# Nanobody substitutions against a Streptomyces SUKH-3 domain protein

The target is a SUKH-3 domain-containing protein from an unclassified Streptomyces.

Target sequence: MTGPWRRSREWVDARFTEGGWYPGRDIGEAALARLAGPMTAAYREDGRYGMELFPAAAAFLREHAEVALRLGARPSDRLVFSPHLVHRSAAAAAAELARGLGRRVFTIGYDADEGAVFYIDEDGRFFYEFWEELHFVGGDKYEAFGGPVFGGPDAEDFYTAAPAPR

Starting nanobody, numbered sequentially along the chain: QVQLVESGGGLVQPGGSLRLSCAASGFIPKIIYMGWYRQAPGKQRELVARFSSRGDTKYADSVKGRFTISGDNAKNTVYLQMNSLKPEDTAVYYCNAKIFDESSPVVFQDYWGQGTQVTVSS

Here is the predicted structure of the unmutated complex.
């Protein structure tokens, strides 16, 4: 979804930079395993969705893990890409999303203010679980975090069903 | 540990009103949201309403226009005003809170009350 308030790539990069990101960032394999491992363990413990780290999720987390985006004026308005801190309660939503999409998904972070959970699928598409409602956020990093969901005033207008797999 | 204490349930005639309260007590880190779920006999537990620490609200379609959730963040309390009650609203109503605690190894934790019975019958 592209609206009249879609932000530039530079705007998105600035938001990520403020949160600790920089071009070419790579936390390395050991750190990636430490951050993703608890989430894969949570999927397995839940029993409905055993998921290992797939390439799109690995690539995103290597570059963006532990980045915290500040998209509002208040200190509590932040999105955090720390999957190792999100409870396995996200595992049920991941299973449902994967089933509906016909694609694998991986938990990549959370919204510290709203308590929502973020996912990436194997095609690099971004999703947002909120109160058992699954919402497509964007087809890549810039569409997701610079689009109408996070780059505009009408976040509520983006509550739609997940798109069909490509 | 956070404890959730519900009150306000009871028996009411169709068309009547009830007001539920849920207070969080104990050592309370940041509350992200509080809300109400309900479970009727033989049915799955379902969301009724949510009130976020920012003042945002969400409602199940089946209760929109009849139920109002509100909260007092200073008291860690959420209220559910239920008007125009129908027999299909009969259920156990559970308070839920999602807590954010950066000092915990897992930053989100869900807490649930014991439930309060709401019965709507003539």
């Amino acid at each position: 979804m592209t609206g009249p308030w879609r932000r530039s790539r530079e705007w998105v990069d600035a938001r990520f930079t403020e949160g600790g990101w920089y071009p070419g960032r790579d936390i390395g394999e050991a750190a990636l395993a430490r951050l993703a491992g608890p989430m894969t363990a949570a999927y397995r413990e839940d029993g409905r969705y055993g998921m290992e780290l797939f390439p799109a999720a690995a690539a995103f987390l290597r570059e963006h893990a532990e980045v915290a985006l500040r998209l509002g004026a208040r200190p509590s308005d932040r999105l955090v890409f720390s999957p190792h801190l999100v409870h396995r309660s996200a595992a049920a939503a991941a299973a449902e999303l994967a089933r509906g999409l016909g694609r694998r998904v991986f938990t990549i972070g959370y919204d510290a203010d709203e308590g929502a959970v973020f996912y990436i699928d194997e095609d690099g598409r971004f999703f947002y679980e909120f109160w058992e409602e699954l919402h497509f956020v964007g087809g890549d990093k810039y569409e997701a975090f610079g689009g109408p969901v996070f780059g505009g005033p009408d976040a509520e207008d983006f509550y739609t069903a997940a798109p069909a797999p490509r | 540990q956070v404890q959730l204490v519900e009150s306000g349930g009871g028996l009411v005639q169709p068309g009547g009103s009830l007001r539920l309260s849920c207070a969080a007590s104990g050592f309370i880190p940041k509350i992200i949201y509080m809300g109400w779920y309900r479970q009727a006999p033989g049915k799955q537990r379902e969301l009724v309403a949510r009130f976020s620490s920012r003042g945002d609200t969400k409602y199940a379609d089946s209760v929109k226009g009849r139920f109002t959730i509100s909260g007092d963040n200073a008291k860690n309390t959420v209220y559910l005003q239920m008007n125009s009650l129908k027999p299909e609203d009969t259920a156990v109503y559970y308070c839920n809170a999602k807590i954010f605690d950066e000092s915990s190894p897992v930053v989100f934790q869900d807490y649930w009350g014991q439930g309060t019975q709401v019965t709507v019958s003539s």

All structures and binding effects described here are computed, and none has been measured.

## E102R

With E102R in place, the binder is predicted to underperform the incumbent, the best design so far, which here is the starting nanobody. Glu102 in CDR3 forms a salt bridge with target Arg78. Arginine would put like charges together, a plausible cause, although the mutant cannot be placed reliably on the target.

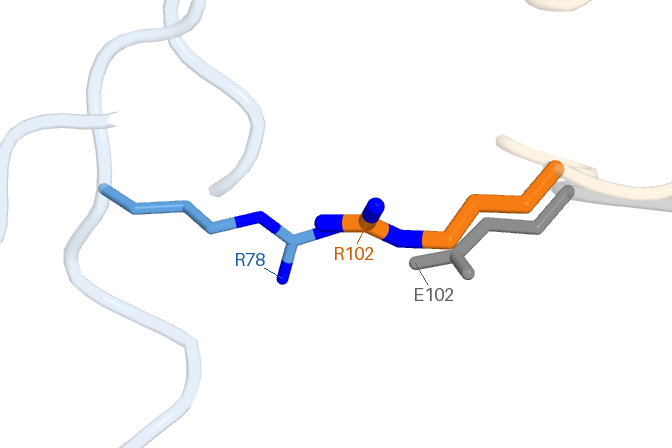
E102R overlaid on the incumbent's pose near target Arg78, with the old side chain gray, the new one orange and target residues blue. In every panel, a dashed line is a polar contact in that particular model; the text goes by what most predictions agree on, which may be fewer bonds.

## Y33R and V107P

Next to the incumbent, the Y33R/V107P mutant is predicted to bind worse, and its pose is uncertain. Tyr33 in CDR1 rests against target Trp131. Val107 in CDR3 contacts target Leu85 and Tyr110 and forms a main-chain hydrogen bond with Leu85. Arginine removes an aromatic ring, while proline lacks an amide hydrogen and constrains the backbone, so either could be responsible.

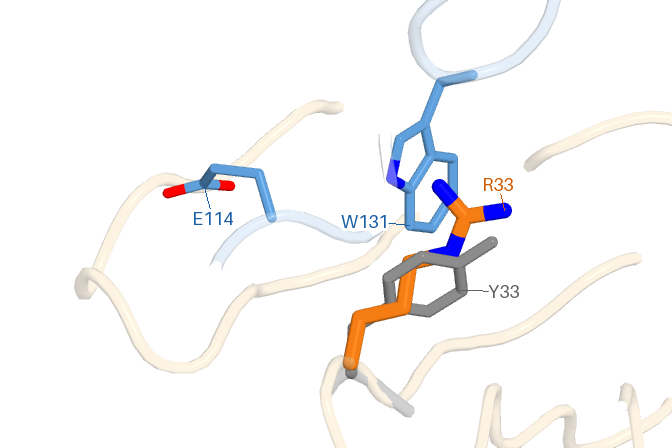
Y33R overlaid on the incumbent's pose, with target Glu114 and Trp131.

## F108I

F108I gives a binder that is expected to hold the target more loosely. Phe108 in CDR3 lies against target Tyr110 and Gly115. No dependable pose emerges with isoleucine, but a flat ring probably covers the exposed backbone at a glycine better than a short, branched side chain does.

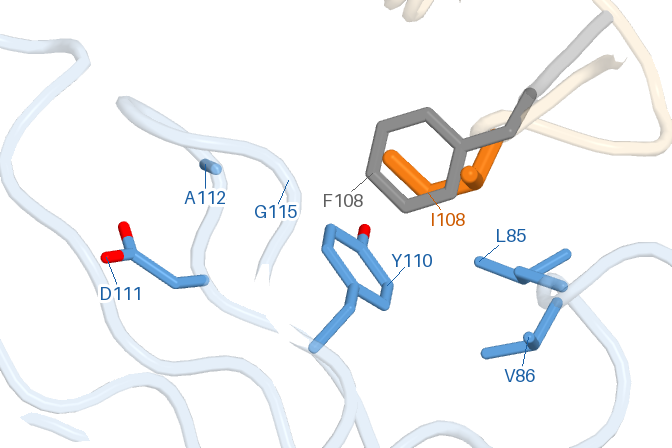
F108I with target Leu85, Val86, Tyr110 and Gly115.

## F100I and E102G

Under F100I and E102G, predicted affinity goes down, and the binding mode is unresolved. In the incumbent's CDR3, Phe100 contacts target Tyr110 and Glu102 pairs with target Arg78. The mutant reshapes the hydrophobic side chain and removes the acidic one, and the two effects cannot be separated.

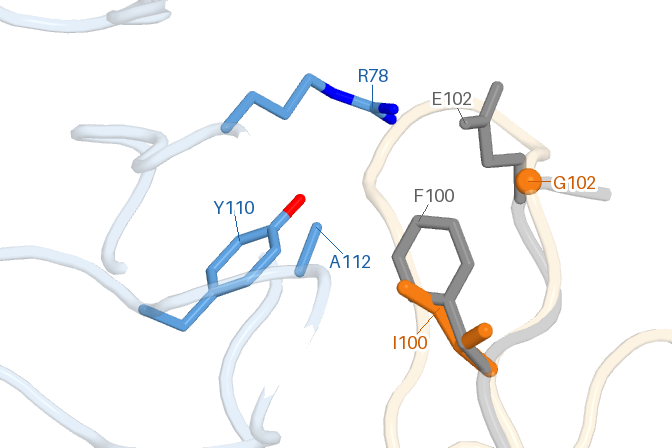
F100I and E102G overlaid on the incumbent's pose, with target Arg78, Tyr110 and Ala112.

## Y33H

With Y33H in place, the binder appears in the model to match the incumbent. Histidine sits against target Trp131 as tyrosine does, suggesting that a smaller aromatic ring suffices. Binder Lys58 also gains a salt bridge to target Glu132, with no clear overall benefit. Tyr33 stays.

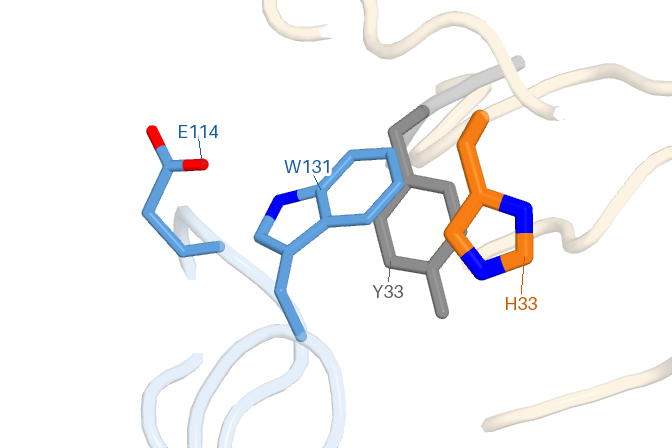
Y33H with target Glu114 and Trp131.

## R50Y

The R50Y mutant is predicted to bind about as well as the incumbent. Arg50 in CDR2 leans on target Trp131, and tyrosine keeps that contact. Both offer a flat group to the indole ring, which may explain the tolerance. The substitution is not carried forward.

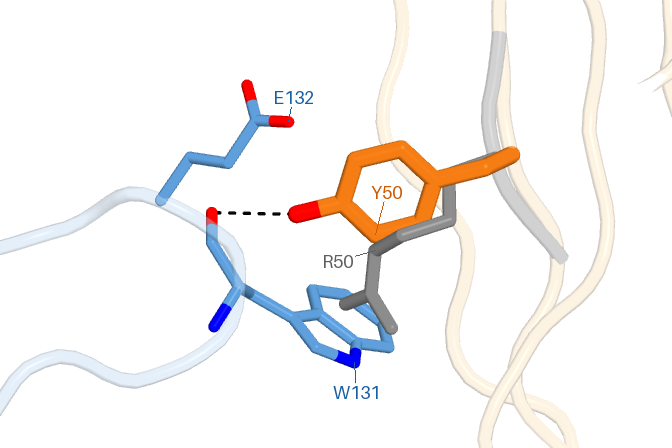
R50Y with target Trp131 and Glu132, the old binder overlaid on the new pose.

## R54S and V107L

R54S and V107L together loosen predicted binding and leave the pose in doubt. Arg54 in CDR2 forms salt bridges with target Asp113 and Glu114, which a short, neutral serine cannot reproduce. Leucine keeps position 107 hydrophobic beside target Leu85 and Tyr110. The missing charge is the likelier cause on chemical grounds, but this mutant does not isolate it.

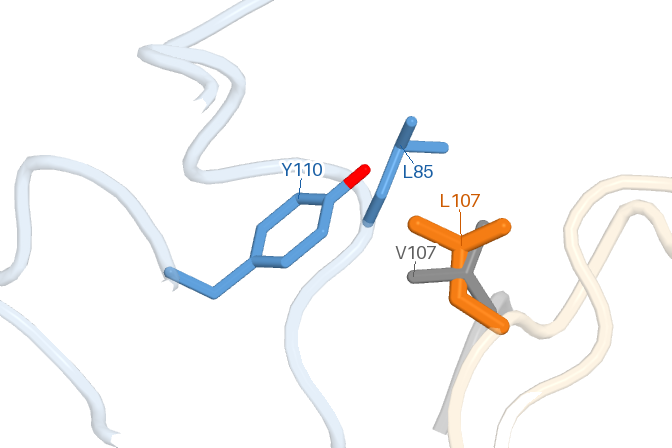
V107L with target Leu85 and Tyr110.

## R54S and D110H

Under R54S and D110H, computed affinity falls, and no trustworthy pose is found. Binder Asp110 in CDR3 only grazes target Ser89, whereas Arg54 engages the acidic loop at target Asp113 and Glu114. Both mutants carrying Ser54 fare worse, which points toward a need for the arginine without proving it.

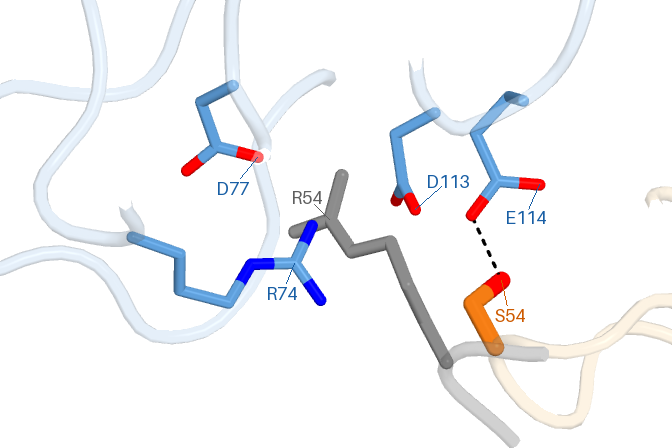
R54S with target Arg74, Asp77, Asp113 and Glu114.

## F100R

With F100R in place, the binder is expected to fall short of the incumbent. Phe100 presents a nonpolar face to target Tyr110. Arginine's contacts cannot be established, but its charge may be costly to bury there, especially with target Arg78 nearby.

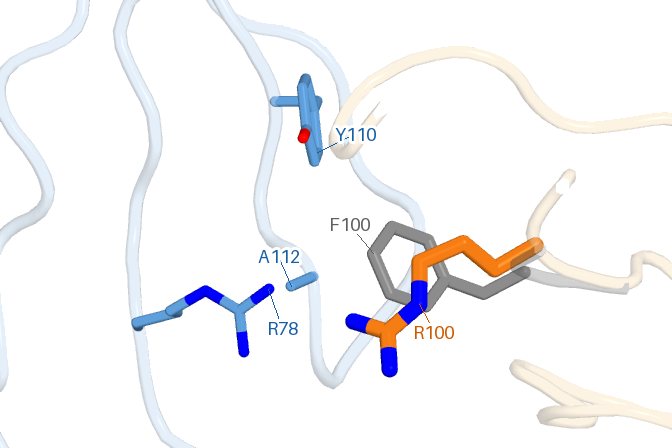
F100R overlaid on the incumbent's pose, with target Arg78, Tyr110 and Ala112.

## R50F and F108Y

Next to the incumbent, the R50F/F108Y mutant is predicted to bind less well, with no settled pose. Arg50 contacts target Trp131, and Phe108 contacts target Tyr110 and Gly115. Since position 50 tolerates tyrosine, the added hydroxyl at 108 may be the problem, perhaps for lack of room. Neither substitution is tested alone.

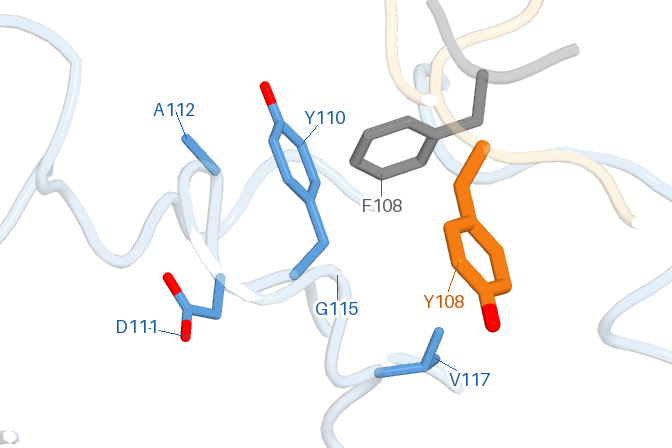
F108Y with target Tyr110, Asp111, Ala112, Gly115 and Val117.

## K98T

The K98T mutant is modelled to bind much like the incumbent. Neither lysine nor threonine at this CDR3 position contacts the target consistently. Elsewhere, binder Tyr33 gains a hydrogen bond to the backbone of target Glu114, and Phe108 gains a main-chain hydrogen bond with target Val86. Binder Val107 trades its packing against target Leu85 for His84. These shifts seem to have little net effect, and Lys98 stays.

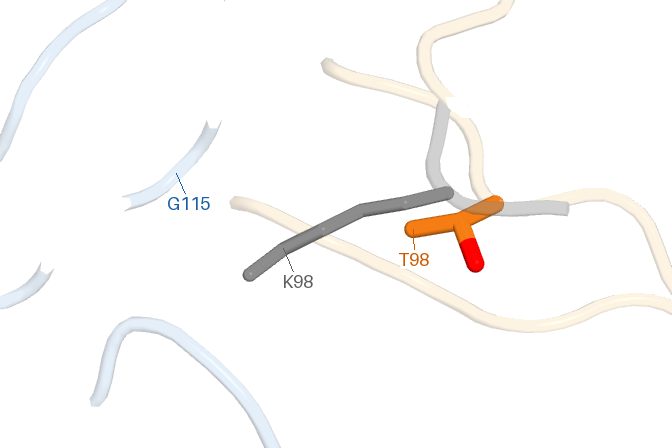
K98T with target Gly115.

## F100L

Under F100L, predicted affinity goes up. Leucine keeps phenylalanine's contact with target Tyr110 and also reaches Ala112. Binder Ile32 now meets target Gly115, and Lys58 pairs with target Glu132. A smaller, flexible hydrophobic side chain probably seats better here. Shape may matter too, since isoleucine fared worse, though only in company with E102G. This mutant becomes the incumbent.

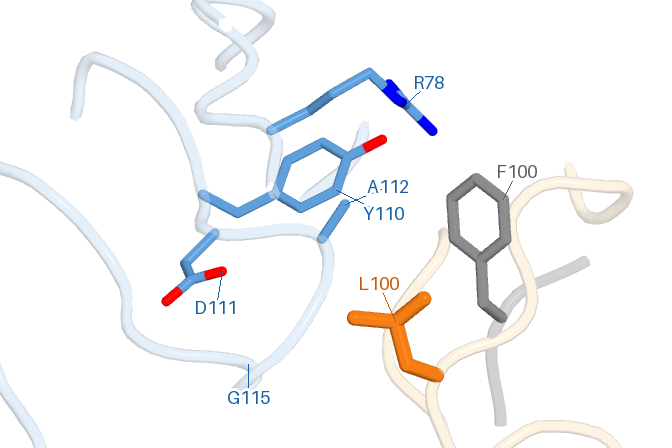
F100L with target Arg78, Tyr110, Asp111, Ala112 and Gly115.

## I32A

With I32A in place, the binder is predicted to outbind the incumbent. Ile32 in CDR1 touches target Glu114 and Gly115, while alanine touches only Glu114. In exchange, binder Tyr33 reaches target Phe130, Ser52 hydrogen-bonds to target Glu114, and Arg54 adds a salt bridge to target Asp77. Trimming the side chain may let CDR1 and CDR2 settle closer. The new incumbent carries I32A and F100L.

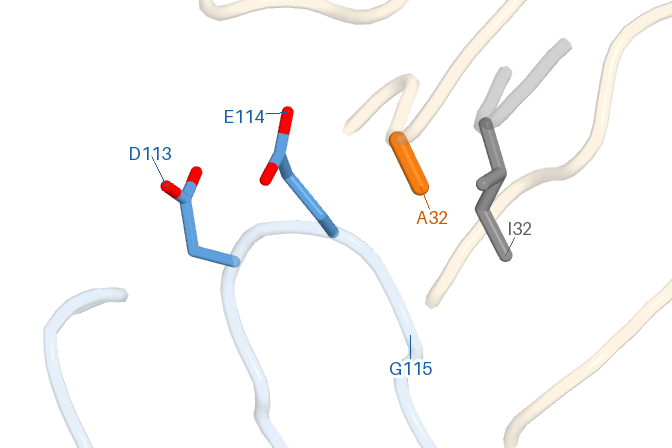
I32A with target Asp113, Glu114 and Gly115.

## F51W and E102N

Next to the incumbent, the F51W/E102N mutant is predicted to bind far worse, and its placement is unreliable. Phe51 in CDR2 only brushes target Trp131, so a larger ring might chiefly disturb the nanobody itself. Glu102 pairs with target Arg78 and hydrogen-bonds to target Tyr110, and neutral asparagine cannot keep the salt bridge. Either substitution could account for the drop.

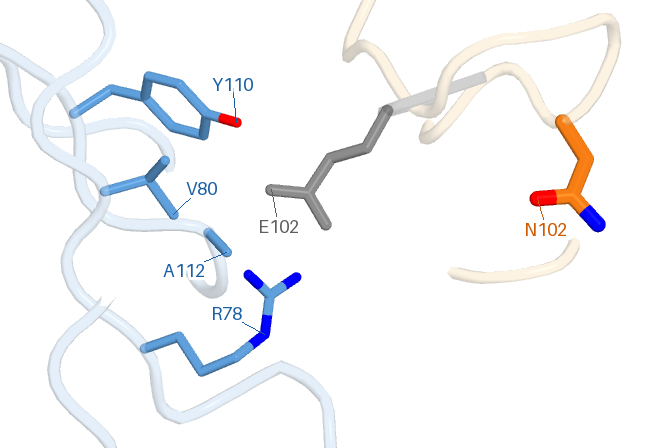
E102N overlaid on the incumbent's pose, with target Arg78, Val80, Tyr110 and Ala112.

## K98R

K98R makes predicted binding much looser. Binder Lys98 has no persistent target contact, while arginine just skims target Ser89 and Gly115. Binder Lys58 gains a salt bridge to target Glu133. These contacts do not explain so large a loss.

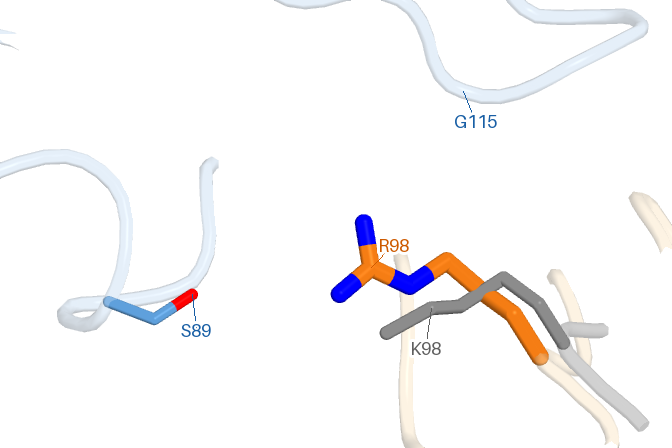
K98R with target Ser89 and Gly115.

## A32G and F108L

Under A32G and F108L, computed affinity drops sharply, and no credible pose remains. Binder Ala32 rests on target Glu114, and Phe108 now spans target Val86, Tyr110 and Gly115. Glycine removes a methyl group and may loosen CDR1, while leucine gives up the broad ring. The result is consistent with F108I, but both substitutions could contribute.

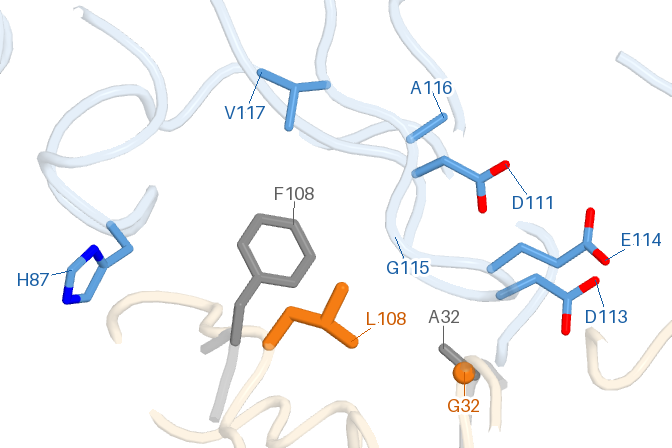
F108L and A32G overlaid on the incumbent's pose, with target residues including His87, Glu114 and Gly115.

## K98R and V107L

With K98R and V107L in place, the binder is predicted to surpass the incumbent. Binder Arg98 makes only a glancing contact with target Ser89. Leu107 keeps valine's main-chain hydrogen bond to target Leu85 and its contact with Tyr110, but no longer packs against Leu85. Binder Arg54 adds a salt bridge to target Asp111 and lies against Asp113.

K98R alone fares far worse on the same background, so V107L makes the difference in this context, perhaps by adjusting how CDR3 sits. Whether leucine would help without Arg98 is unknown. Both substitutions are carried forward.

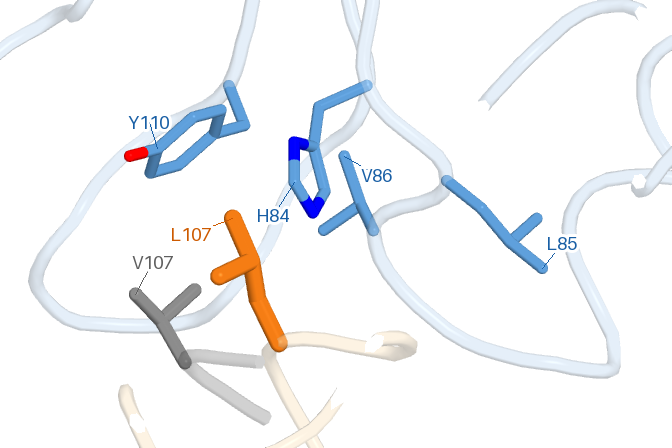
V107L with target His84, Leu85, Val86 and Tyr110.

## A32G and Y33H

Next to the incumbent, the A32G/Y33H mutant is predicted to bind far worse. Binder His33 keeps tyrosine's contacts with target Phe130 and Trp131 and adds a hydrogen bond to Trp131. Gly32, however, only skims target Asp113 and Glu114, where alanine sat against Glu114. Binder Lys30 loses its hydrogen bond to the backbone of target Asp113, Arg50 its salt bridge to target Glu132, and Asp56 its contact with target Trp131. Glycine is the likelier cause, since Y33H alone made little difference on the starting design.

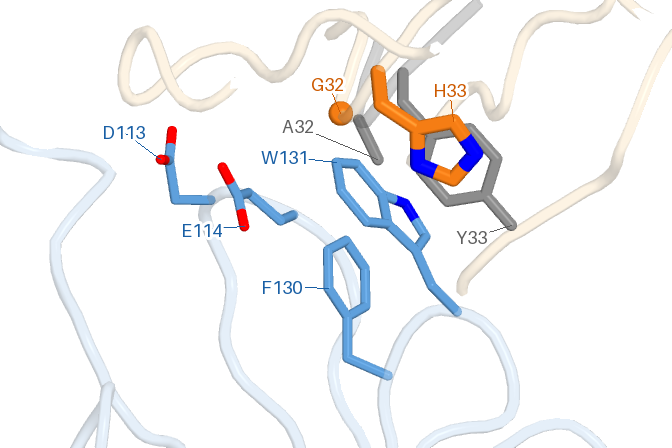
Y33H and A32G with target Asp113, Glu114, Phe130 and Trp131.

## The resulting design

The best design carries I32A, K98R, F100L and V107L. It is predicted to bind far better than the starting nanobody, and its interface is modelled with confidence.

Final sequence: QVQLVESGGGLVQPGGSLRLSCAASGFIPKIAYMGWYRQAPGKQRELVARFSSRGDTKYADSVKGRFTISGDNAKNTVYLQMNSLKPEDTAVYYCNARILDESSPVLFQDYWGQGTQVTVSS

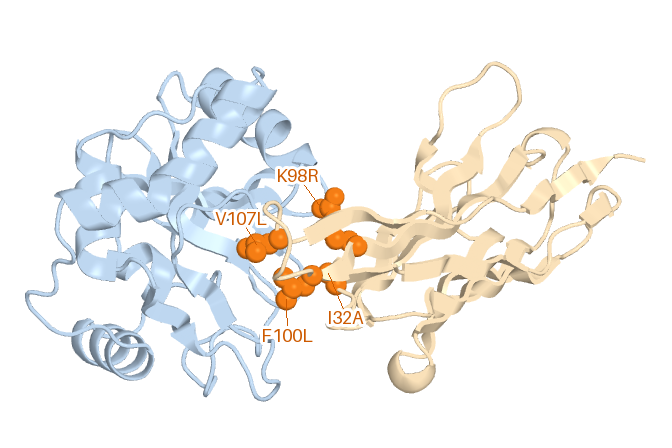
The whole final complex, with the target pale blue, the binder pale orange and the side chains that differ from the start as orange spheres.

## What this target wants

The predictions favor positive charge facing the target's acidic residues. Binder Arg54 pairs with target Asp77, Asp111, Asp113 and Glu114, supported by Lys30 at Asp113 and by hydrogen bonds from Ser52 and Ser53. Beside this patch, binder position 32 does best with alanine, which seems to avoid both isoleucine's bulk and glycine's flexibility.

Around target Phe130 and Trp131, flat side chains are favored at binder positions 33 and 50. Tyrosine and arginine serve there, and histidine at 33 or tyrosine at 50 is tolerated singly on the starting design. Binder Arg50 and Lys58 also pair with target Glu132.

In CDR3, the models favor hydrophobic side chains near target Tyr110. Phe108 covers target Val86 and Gly115, and Leu107, introduced with Arg98, keeps the main-chain bond to target Leu85. Leucine is preferred at 100, and every mutant that replaces Glu102 fares worse, although neither residue is among the final model's main contacts.

The predictions argue against arginine at binder positions 100 or 102, isoleucine at 108, and Arg98 alongside Val107. On weaker evidence from paired substitutions, they also argue against glycine at 32, serine at 54, proline at 107, and leucine or tyrosine in place of Phe108.